# Nanobody mutations against a DUF4402 domain-containing protein

Target, a DUF4402 domain-containing protein from Candidatus Aminicenantes: MIRLFWLWSSILITSSLMLTAGGTPQHWSITISVYPTAITFPPADPDLEPVVAANSSVRVQITTSPPNRRWELLIRAEGNLVSAGGQVISISNISWTAAPQPPFRDGVLAAGQNLVLATGGRGKLTGEVFFSFQNSWSYVAGEYTQIITFTASLL

Starting nanobody (VHH): QVQLVESGGGSVQAGGSLRLSCAASGNTYRVKVMGWFRQGPGKEREGVASIYLIRNKGYYTDSVKGRFTISQDNAKNTIYLQMNSLKPEDTAMYFCAGRVFTGGVFFDPDEYDYWGRGTQVTVSS

Here is the predicted structure of the unmutated complex.
């Protein structure tokens, strides 16, 4: 018999900056812009679509002052996917691909871990991150959410 | 672009095993999902197995579950299809395919961007 695969996952995306006091001249700066700040994984039949793409890619724009400063991007999930009813789906079911490579890398999210999203970048660059959700019949129907944080650092 | 080259096809008696390989070259970082499709005499091309490369996760059609295993060797940009307990109905031209987009239907051939020329597998009774 047919069953319900009504499972919505939403990711809120935040950004932050990490500046090292001893390694960066105080007049140097880095800016990160991330858009959109929320993405969703719409419901899909796990038998037909075992991997569900987010409704939008995430554009990431880096700018440095002075120009051409080297930088690195980290990505962290602040926890697992959780529903209002307290159901939990491991965030490791969300993976990303990104472009351009270099400096971006693909990866799989892990709760509370800073992972390298991009390394070896310089100056102004626009990247695109595509999130995917590993679908399954094993999840309880509902709306699940989590926060992902992008962190930009001058090197 | 991406080029895909299959190898490992051949003839085998029912109950036997074969291992197919598909080597990818070119801009291989663009390919996120790879799969095996097959087309038997007088039949439409159908999905067999797919692998989501970043997660190393295999997916199978019901007709091959438990008998076939898809795997990858990232260092060689190569995927494999280990085919065990072969049946005469597994006789087909087997095609390696690759796709850039990670979502959508893994067994829909229209969603794949790159195709190999195929390798013949013949299973005699």
């Amino acid at each position: 018999m047919i069953r319900l695969f009504w499972l919505w996952s939403s990711i809120l995306i935040t950004s932050s900056l990490m500046l090292t006091a001893g390694g960066t001249p105080q007049h140097w700066s880095i800016t990160i812009s991330v858009y959109p700040t929320a993405i969703t994984f719409p419901p899909a039949d796990p038998d037909l679509e075992p991997v569900v793409a987010a409704n939008s890619s995430v554009r990431v724009q880096i700018t440095t002052s002075p120009p051409n400063r080297r930088w690195e991007l980290l990505i962290r999930a602040e926890g697992n996917l959780v529903s209002a009813g307290g159901q939990v789906i491991s965030i490791s079911n969300i993976s990303w691909t990104a472009a351009p490579q270099p400096p971006f890398r693909d990866g799989v999210l892990a709760a509370g871990q800073n992972l390298v999203l991009a390394t070896g970048g310089r100056g102004k660059l626009t990247g695109e991150v595509f999130f995917s959700f590993q679908n399954s019949w094993s999840y309880v129907a509902g709306e699940y959410t989590q926060i992902i944080t992008f962190t930009a650092s001058l090197l | 672009q991406v080029q895909l080259v299959e190898s490992g096809g051949g003839s085998v008696q029912a109950g036997g095993s074969l291992r197919l390989s598909c080597a990818a070259s070119g801009n291989t970082y663009r390919v996120k999902v790879m799969g095996w499709f097959r087309q038997g005499p007088g039949k439409e091309r159908e999905g067999v197995a797919s692998i989501y490369l970043i997660r190393n996760k295999g997916y199978y059609t019901d007709s091959v579950k438990g008998r076939f295993t898809i795997s990858q060797d990232n260092a060689k940009n190569t995927i494999y299809l280990q085919m065990n307990s072969l049946k005469p109905e597994d006789t087909a031209m087997y095609f390696c395919a690759g796709r850039v987009f990670t979502g959508g239907v893994f067994f829909d051939p229209d969603e794949y961007d790159y195709w190999g020329r195929g390798t013949q597998v013949t299973v005699s009774s």

The site comprised strand residues of the target, including Val51, Ala53, Ser95, Thr97, Ser132 and Gln134, with nearby loops and a short helical segment. Numbering is sequential along each chain, without an antibody scheme. All structures and outcomes came from computational prediction, and actual binding may differ.

Initially, nanobody CDR1 formed a salt bridge to target Asp106, CDR2 hydrogen-bonded to target Ser92, Ser95 and Gln134, and CDR3 covered target Pro50, Val51 and Ala53 while hydrogen-bonding to Ser132. Each round tested a nanobody mutation against the baseline, the best design up to that point.

## Round 1: p.Gly103Val

The CDR3 mutation p.Gly103Val was strongly disfavored by the calculation. Gly103 had grazed target Val51 and Ala53, whereas the valine variant could not be placed reliably. A branched side chain may have crowded the strand or restricted a backbone shape that glycine allows.

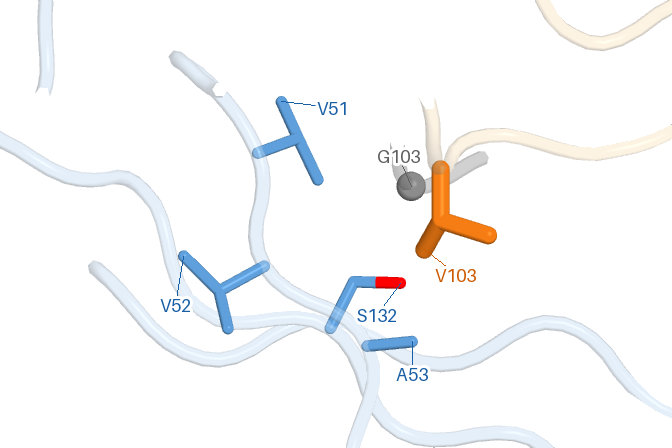
Nanobody p.Gly103Val near target Val51, Val52, Ala53 and Ser132, with the old side chain gray, the new one orange and target residues blue. These views use one predicted model apiece and draw its polar contacts as dashes; the discussion ignores those that don't recur across predictions.

## Round 2: p.Phe106Tyr

With p.Phe106Tyr in CDR3, predicted affinity was much higher. Tyrosine rested against target Pro50 and Val51, as phenylalanine had. Elsewhere, nanobody Ile54 lost its packing with target Gly107, and nanobody Lys57 with target Gln134. These contacts did not explain the gain, although the hydroxyl may have suited a partly exposed ring. The mutation entered the baseline.

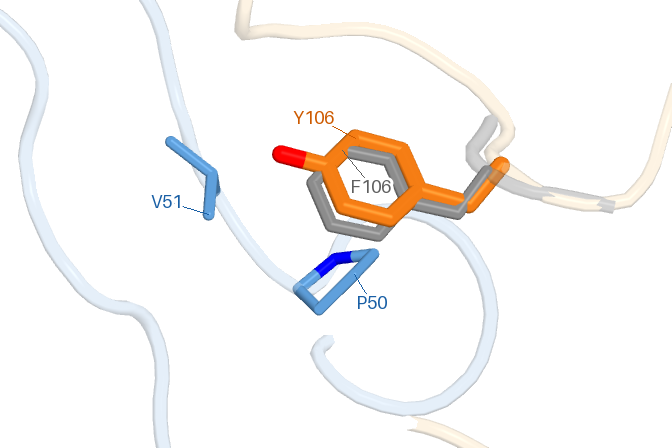
Nanobody p.Phe106Tyr beside target Pro50 and Val51.

## Round 3: p.Val105Asn

The calculation predicted that p.Val105Asn in CDR3 would sharply diminish binding. Val105 had brushed target Leu48 and Glu49, and asparagine retained only the slight contact with Leu48. So small a difference hardly accounted for the result; valine may have helped shape the loop.

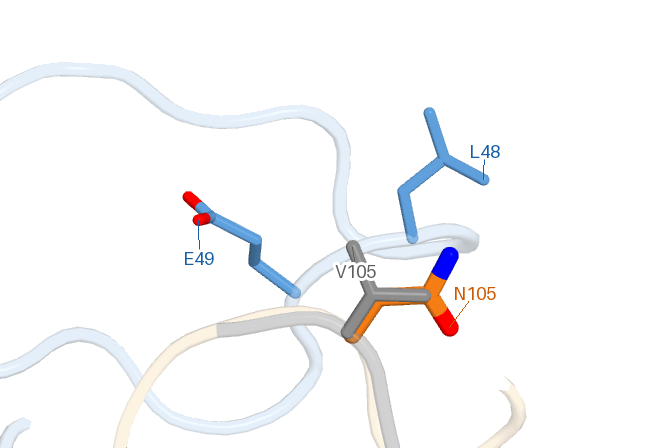
Nanobody p.Val105Asn near target Leu48 and Glu49.

## Round 4: p.Tyr106Asp

Introducing p.Tyr106Asp was expected to reduce affinity greatly. The ring that had covered target Pro50 and Val51 was gone, and no dependable binding mode emerged. A short, charged carboxylate was probably a poor match for this nonpolar patch, which had accommodated both phenylalanine and tyrosine.

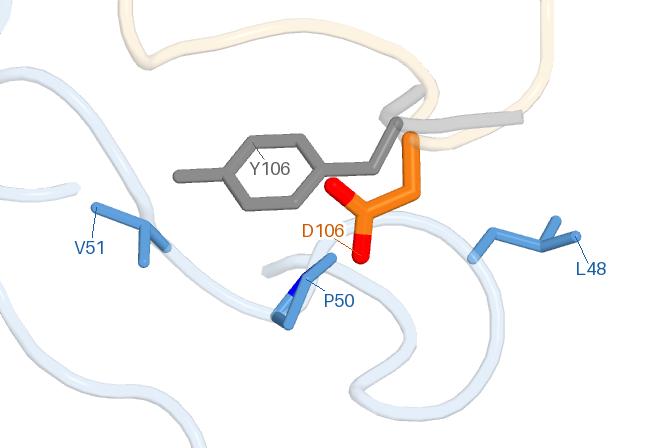
Nanobody p.Tyr106Asp, superposed on the baseline pose, with target Leu48, Pro50 and Val51.

## Round 5: p.Phe101Trp

Predicted affinity was far lower for p.Phe101Trp in CDR3. Both rings lay against target Ala53, so the contacts offered no explanation. The larger indole may have been harder to accommodate without disturbing the loop.

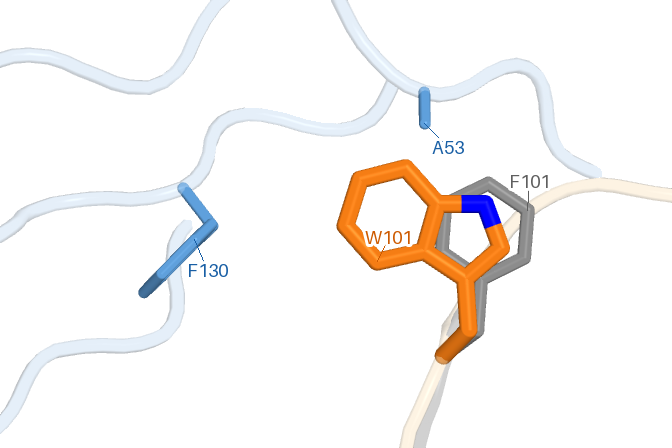
Nanobody p.Phe101Trp near target Ala53 and Phe130.

## Round 6: p.Val105Ser

The calculation heavily disfavored p.Val105Ser. Like asparagine, serine kept a marginal contact with target Leu48 and lost the one with Glu49. Nanobody Arg55 also ceased to pack against target Gln134. The two polar replacements together suggested that valine's nonpolar, branched side chain mattered more than its light contacts implied.

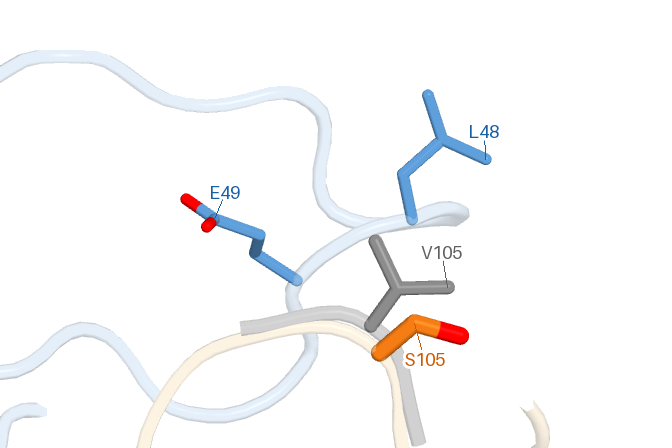
Nanobody p.Val105Ser near target Leu48 and Glu49.

## Round 7: p.Gly104Phe

In CDR3, p.Gly104Phe was predicted to diminish binding severely. Gly104 had skimmed the target from Leu48 through Val51, but the variant's position was uncertain. The loop probably ran too close to this stretch to admit a ring.

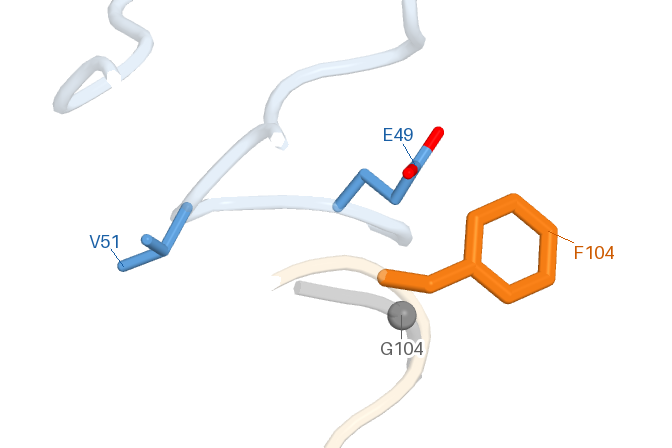
Nanobody p.Gly104Phe near target Glu49 and Val51.

## Round 8: p.Gly103Ser

A large reduction in affinity was expected from p.Gly103Ser. Glycine's light contacts with target Val51 and Ala53 gave way to an unreliable model of the complex. Since small, polar serine fared poorly just as valine had, the position appeared to need glycine's minimal size or backbone freedom.

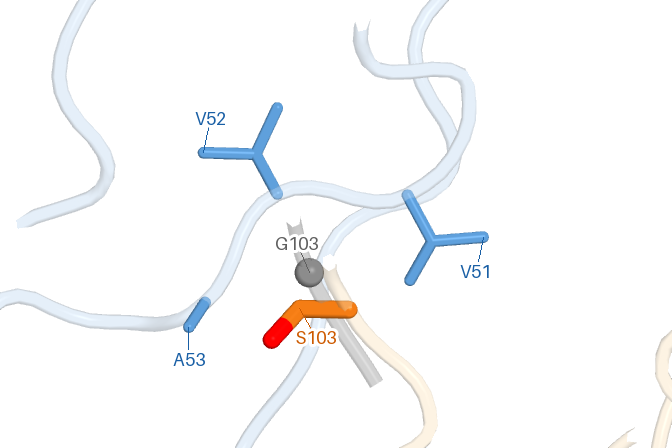
Nanobody p.Gly103Ser near target Val51, Val52 and Ala53.

## Round 9: p.Phe101Ser

For p.Phe101Ser, predicted affinity was lower. Serine made no persistent target contact where phenylalanine had covered Ala53. Nanobody Gly104 gained a main-chain hydrogen bond with target Val51, while nanobody Arg55 lost its packing against target Gln134. Phenylalanine seemed the best fit of the three residues, although removing the ring cost less than enlarging it. The baseline still carried p.Phe106Tyr alone.

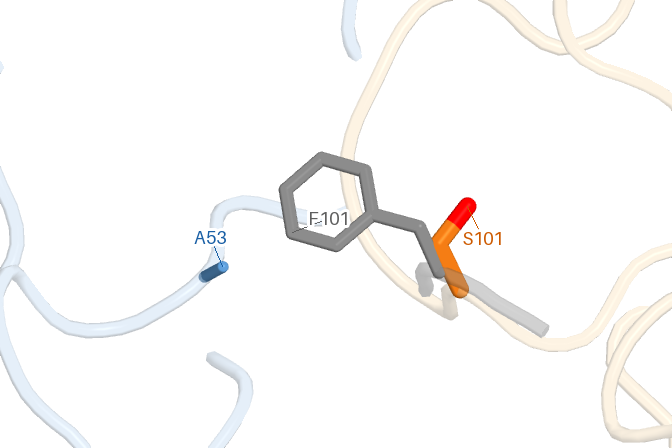
Nanobody p.Phe101Ser near target Ala53.

## Round 10: p.Lys57Ser

The CDR2 mutation p.Lys57Ser was expected to enhance affinity. Lysine had made only glancing contact with target Gln134, whereas serine hydrogen-bonded to it. Nanobody Tyr52 also gained packing against target Ser95. A short hydroxyl side chain plausibly met the glutamine amide better than a long, flexible one. The mutation was carried forward.

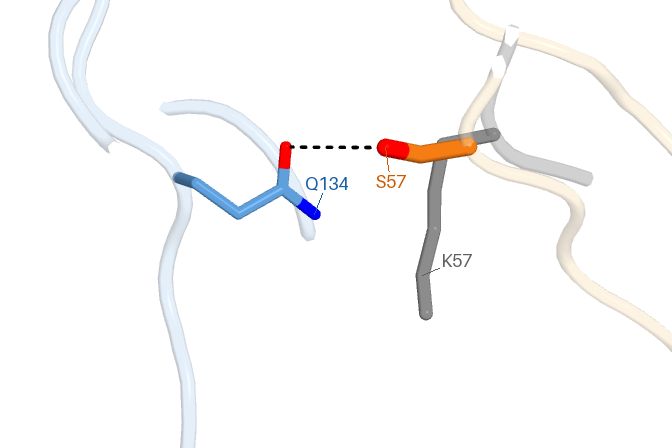
Nanobody p.Lys57Ser beside target Gln134.

## Round 11: p.Tyr59Ser

Adding p.Tyr59Ser in CDR2 was predicted to boost binding. Tyrosine had packed against target Pro50 and hydrogen-bonded to Gln134, while serine kept only a faint contact with Pro50. Nanobody Arg55, however, now packed against target Asn93. The local losses could not explain the improvement. With nanobody Ser57 already engaging Gln134, the tyrosine may have been dispensable, and its removal may have let CDR2 settle. Ser59 joined Ser57 and Tyr106 in the baseline.

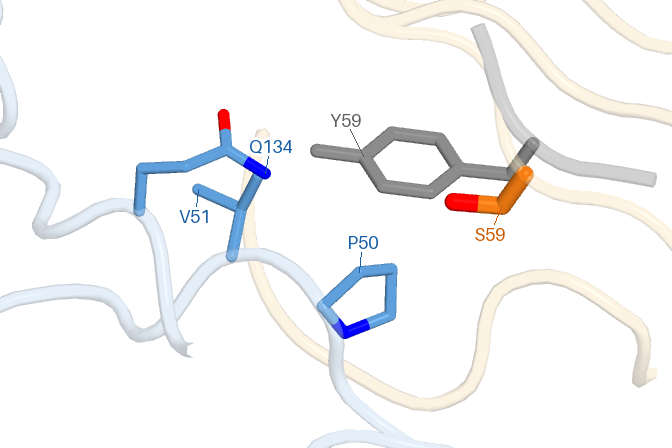
Nanobody p.Tyr59Ser near target Pro50, Val51 and Gln134.

## Round 12: p.Gly104Tyr

Predicted affinity was much lower with p.Gly104Tyr. Gly104 had lightly touched target Leu48, Glu49 and Val51, and the variant found no convincing placement. As with phenylalanine, aromatic bulk seemed incompatible with the loop's close approach.

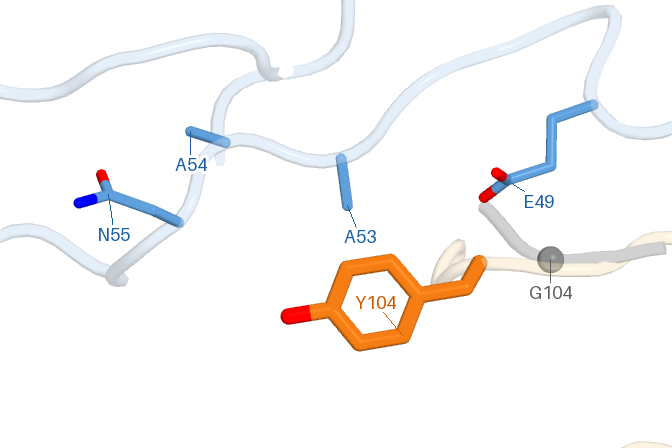
Nanobody p.Gly104Tyr near target Glu49, Ala53, Ala54 and Asn55.

## Round 13: p.Tyr52Leu

The CDR2 mutation p.Tyr52Leu was strongly disfavored by the calculation. Tyr52 had packed against target Val51 and Ser95 and hydrogen-bonded to the latter; with leucine, the docking was uncertain. Leucine lacks both the flat ring and the hydroxyl, and either loss could have been responsible.

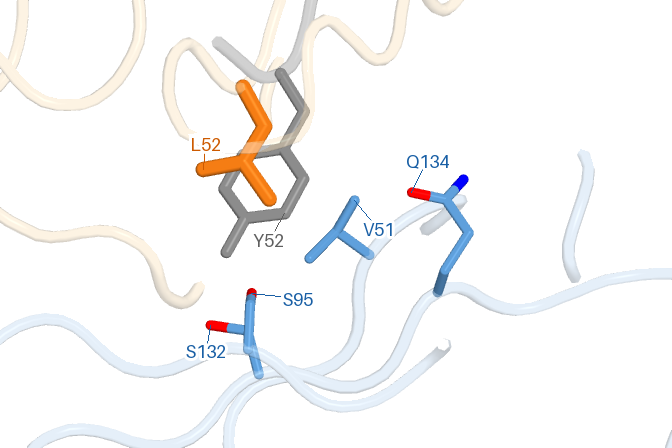
Nanobody p.Tyr52Leu among target Val51, Ser95, Ser132 and Gln134.

## Round 14: p.Lys32Glu

In CDR1, p.Lys32Glu was expected to reduce affinity substantially. Lys32 had lain against target Thr97 and formed a salt bridge with target Asp106. The variant gave no trustworthy complex, probably because reversing the charge turned attraction to the aspartate into repulsion.

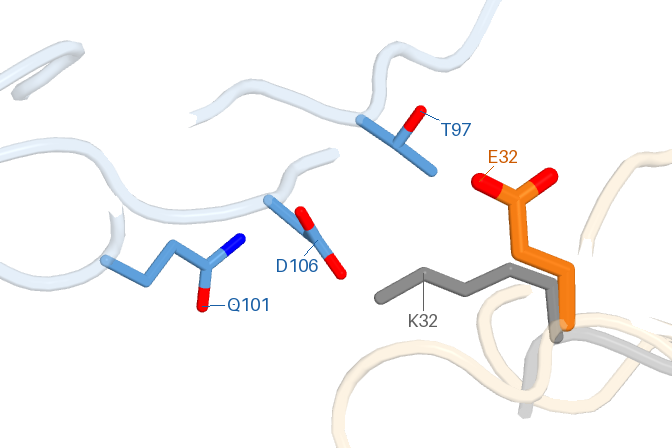
Nanobody p.Lys32Glu, superposed on the baseline pose, with target Thr97, Gln101 and Asp106.

## Round 15: p.Ser57Tyr

The calculation predicted that p.Ser57Tyr would greatly diminish binding. Ser57 had hydrogen-bonded to target Gln134, but the tyrosine variant had no well-defined orientation on the target. Tyrosine also carries a hydroxyl, yet its ring likely held that group too far out and crowded the site.

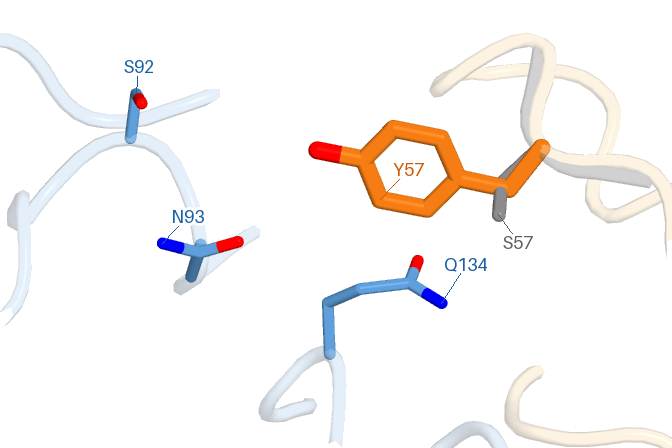
Nanobody p.Ser57Tyr, superposed on the baseline pose, with target Ser92, Asn93 and Gln134.

## Round 16: p.Ser57Arg

With p.Ser57Arg, predicted affinity was far lower. The serine that bonded to target Gln134 was removed, and the complex could not be modelled with confidence. Lysine had been accommodated here in earlier designs, so charge alone was an unlikely cause. The results for serine, lysine, tyrosine and arginine suggested a preference for a small polar residue.

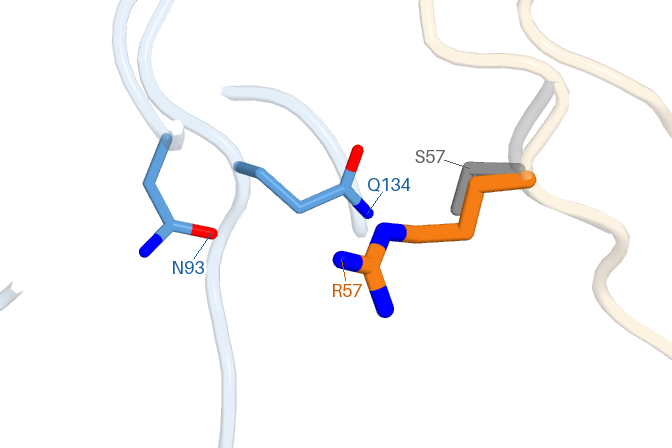
Nanobody p.Ser57Arg, superposed on the baseline pose, with target Asn93 and Gln134.

## The best design and the target's preferences

The best design combined p.Lys57Ser, p.Tyr59Ser and p.Phe106Tyr. Its interface was confidently modelled, and its predicted affinity was much higher than that of the starting nanobody.

Final sequence: QVQLVESGGGSVQAGGSLRLSCAASGNTYRVKVMGWFRQGPGKEREGVASIYLIRNSGSYTDSVKGRFTISQDNAKNTIYLQMNSLKPEDTAMYFCAGRVFTGGVYFDPDEYDYWGRGTQVTVSS

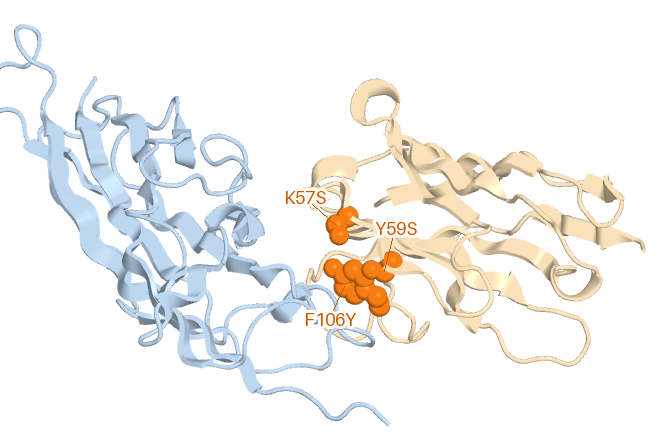
The final complex, with the target pale blue, the nanobody pale orange and side chains differing from the start as orange spheres.

On the target's nonpolar patch, the predictions favored aromatic nanobody residues: Phe101 over Ala53, and Tyr106 over Pro50 and Val51, with its main chain hydrogen-bonded to target Leu48. In the intervening loop, they favored keeping Gly103, Gly104 and Val105.

On the polar side, they favored nanobody Lys32 opposite target Asp106, nanobody Tyr52 bridging target Val51 and Ser95, and small serines at nanobody positions 57 and 59, the former bonded to target Gln134. Nanobody Arg55 also hydrogen-bonded to target Gln134 and the Ser92 backbone, nanobody Thr102 bonded to target Ser132, and nanobody Ile54 packed against target Asp106, although these three positions were never varied.

The predictions disfavored even a small side chain at nanobody position 103, rings at 104, polar residues at 105, and bulky tyrosine or arginine at 57. They also argued against negative charge at 32 or 106, leucine at 52, and either enlarging or removing the ring at 101.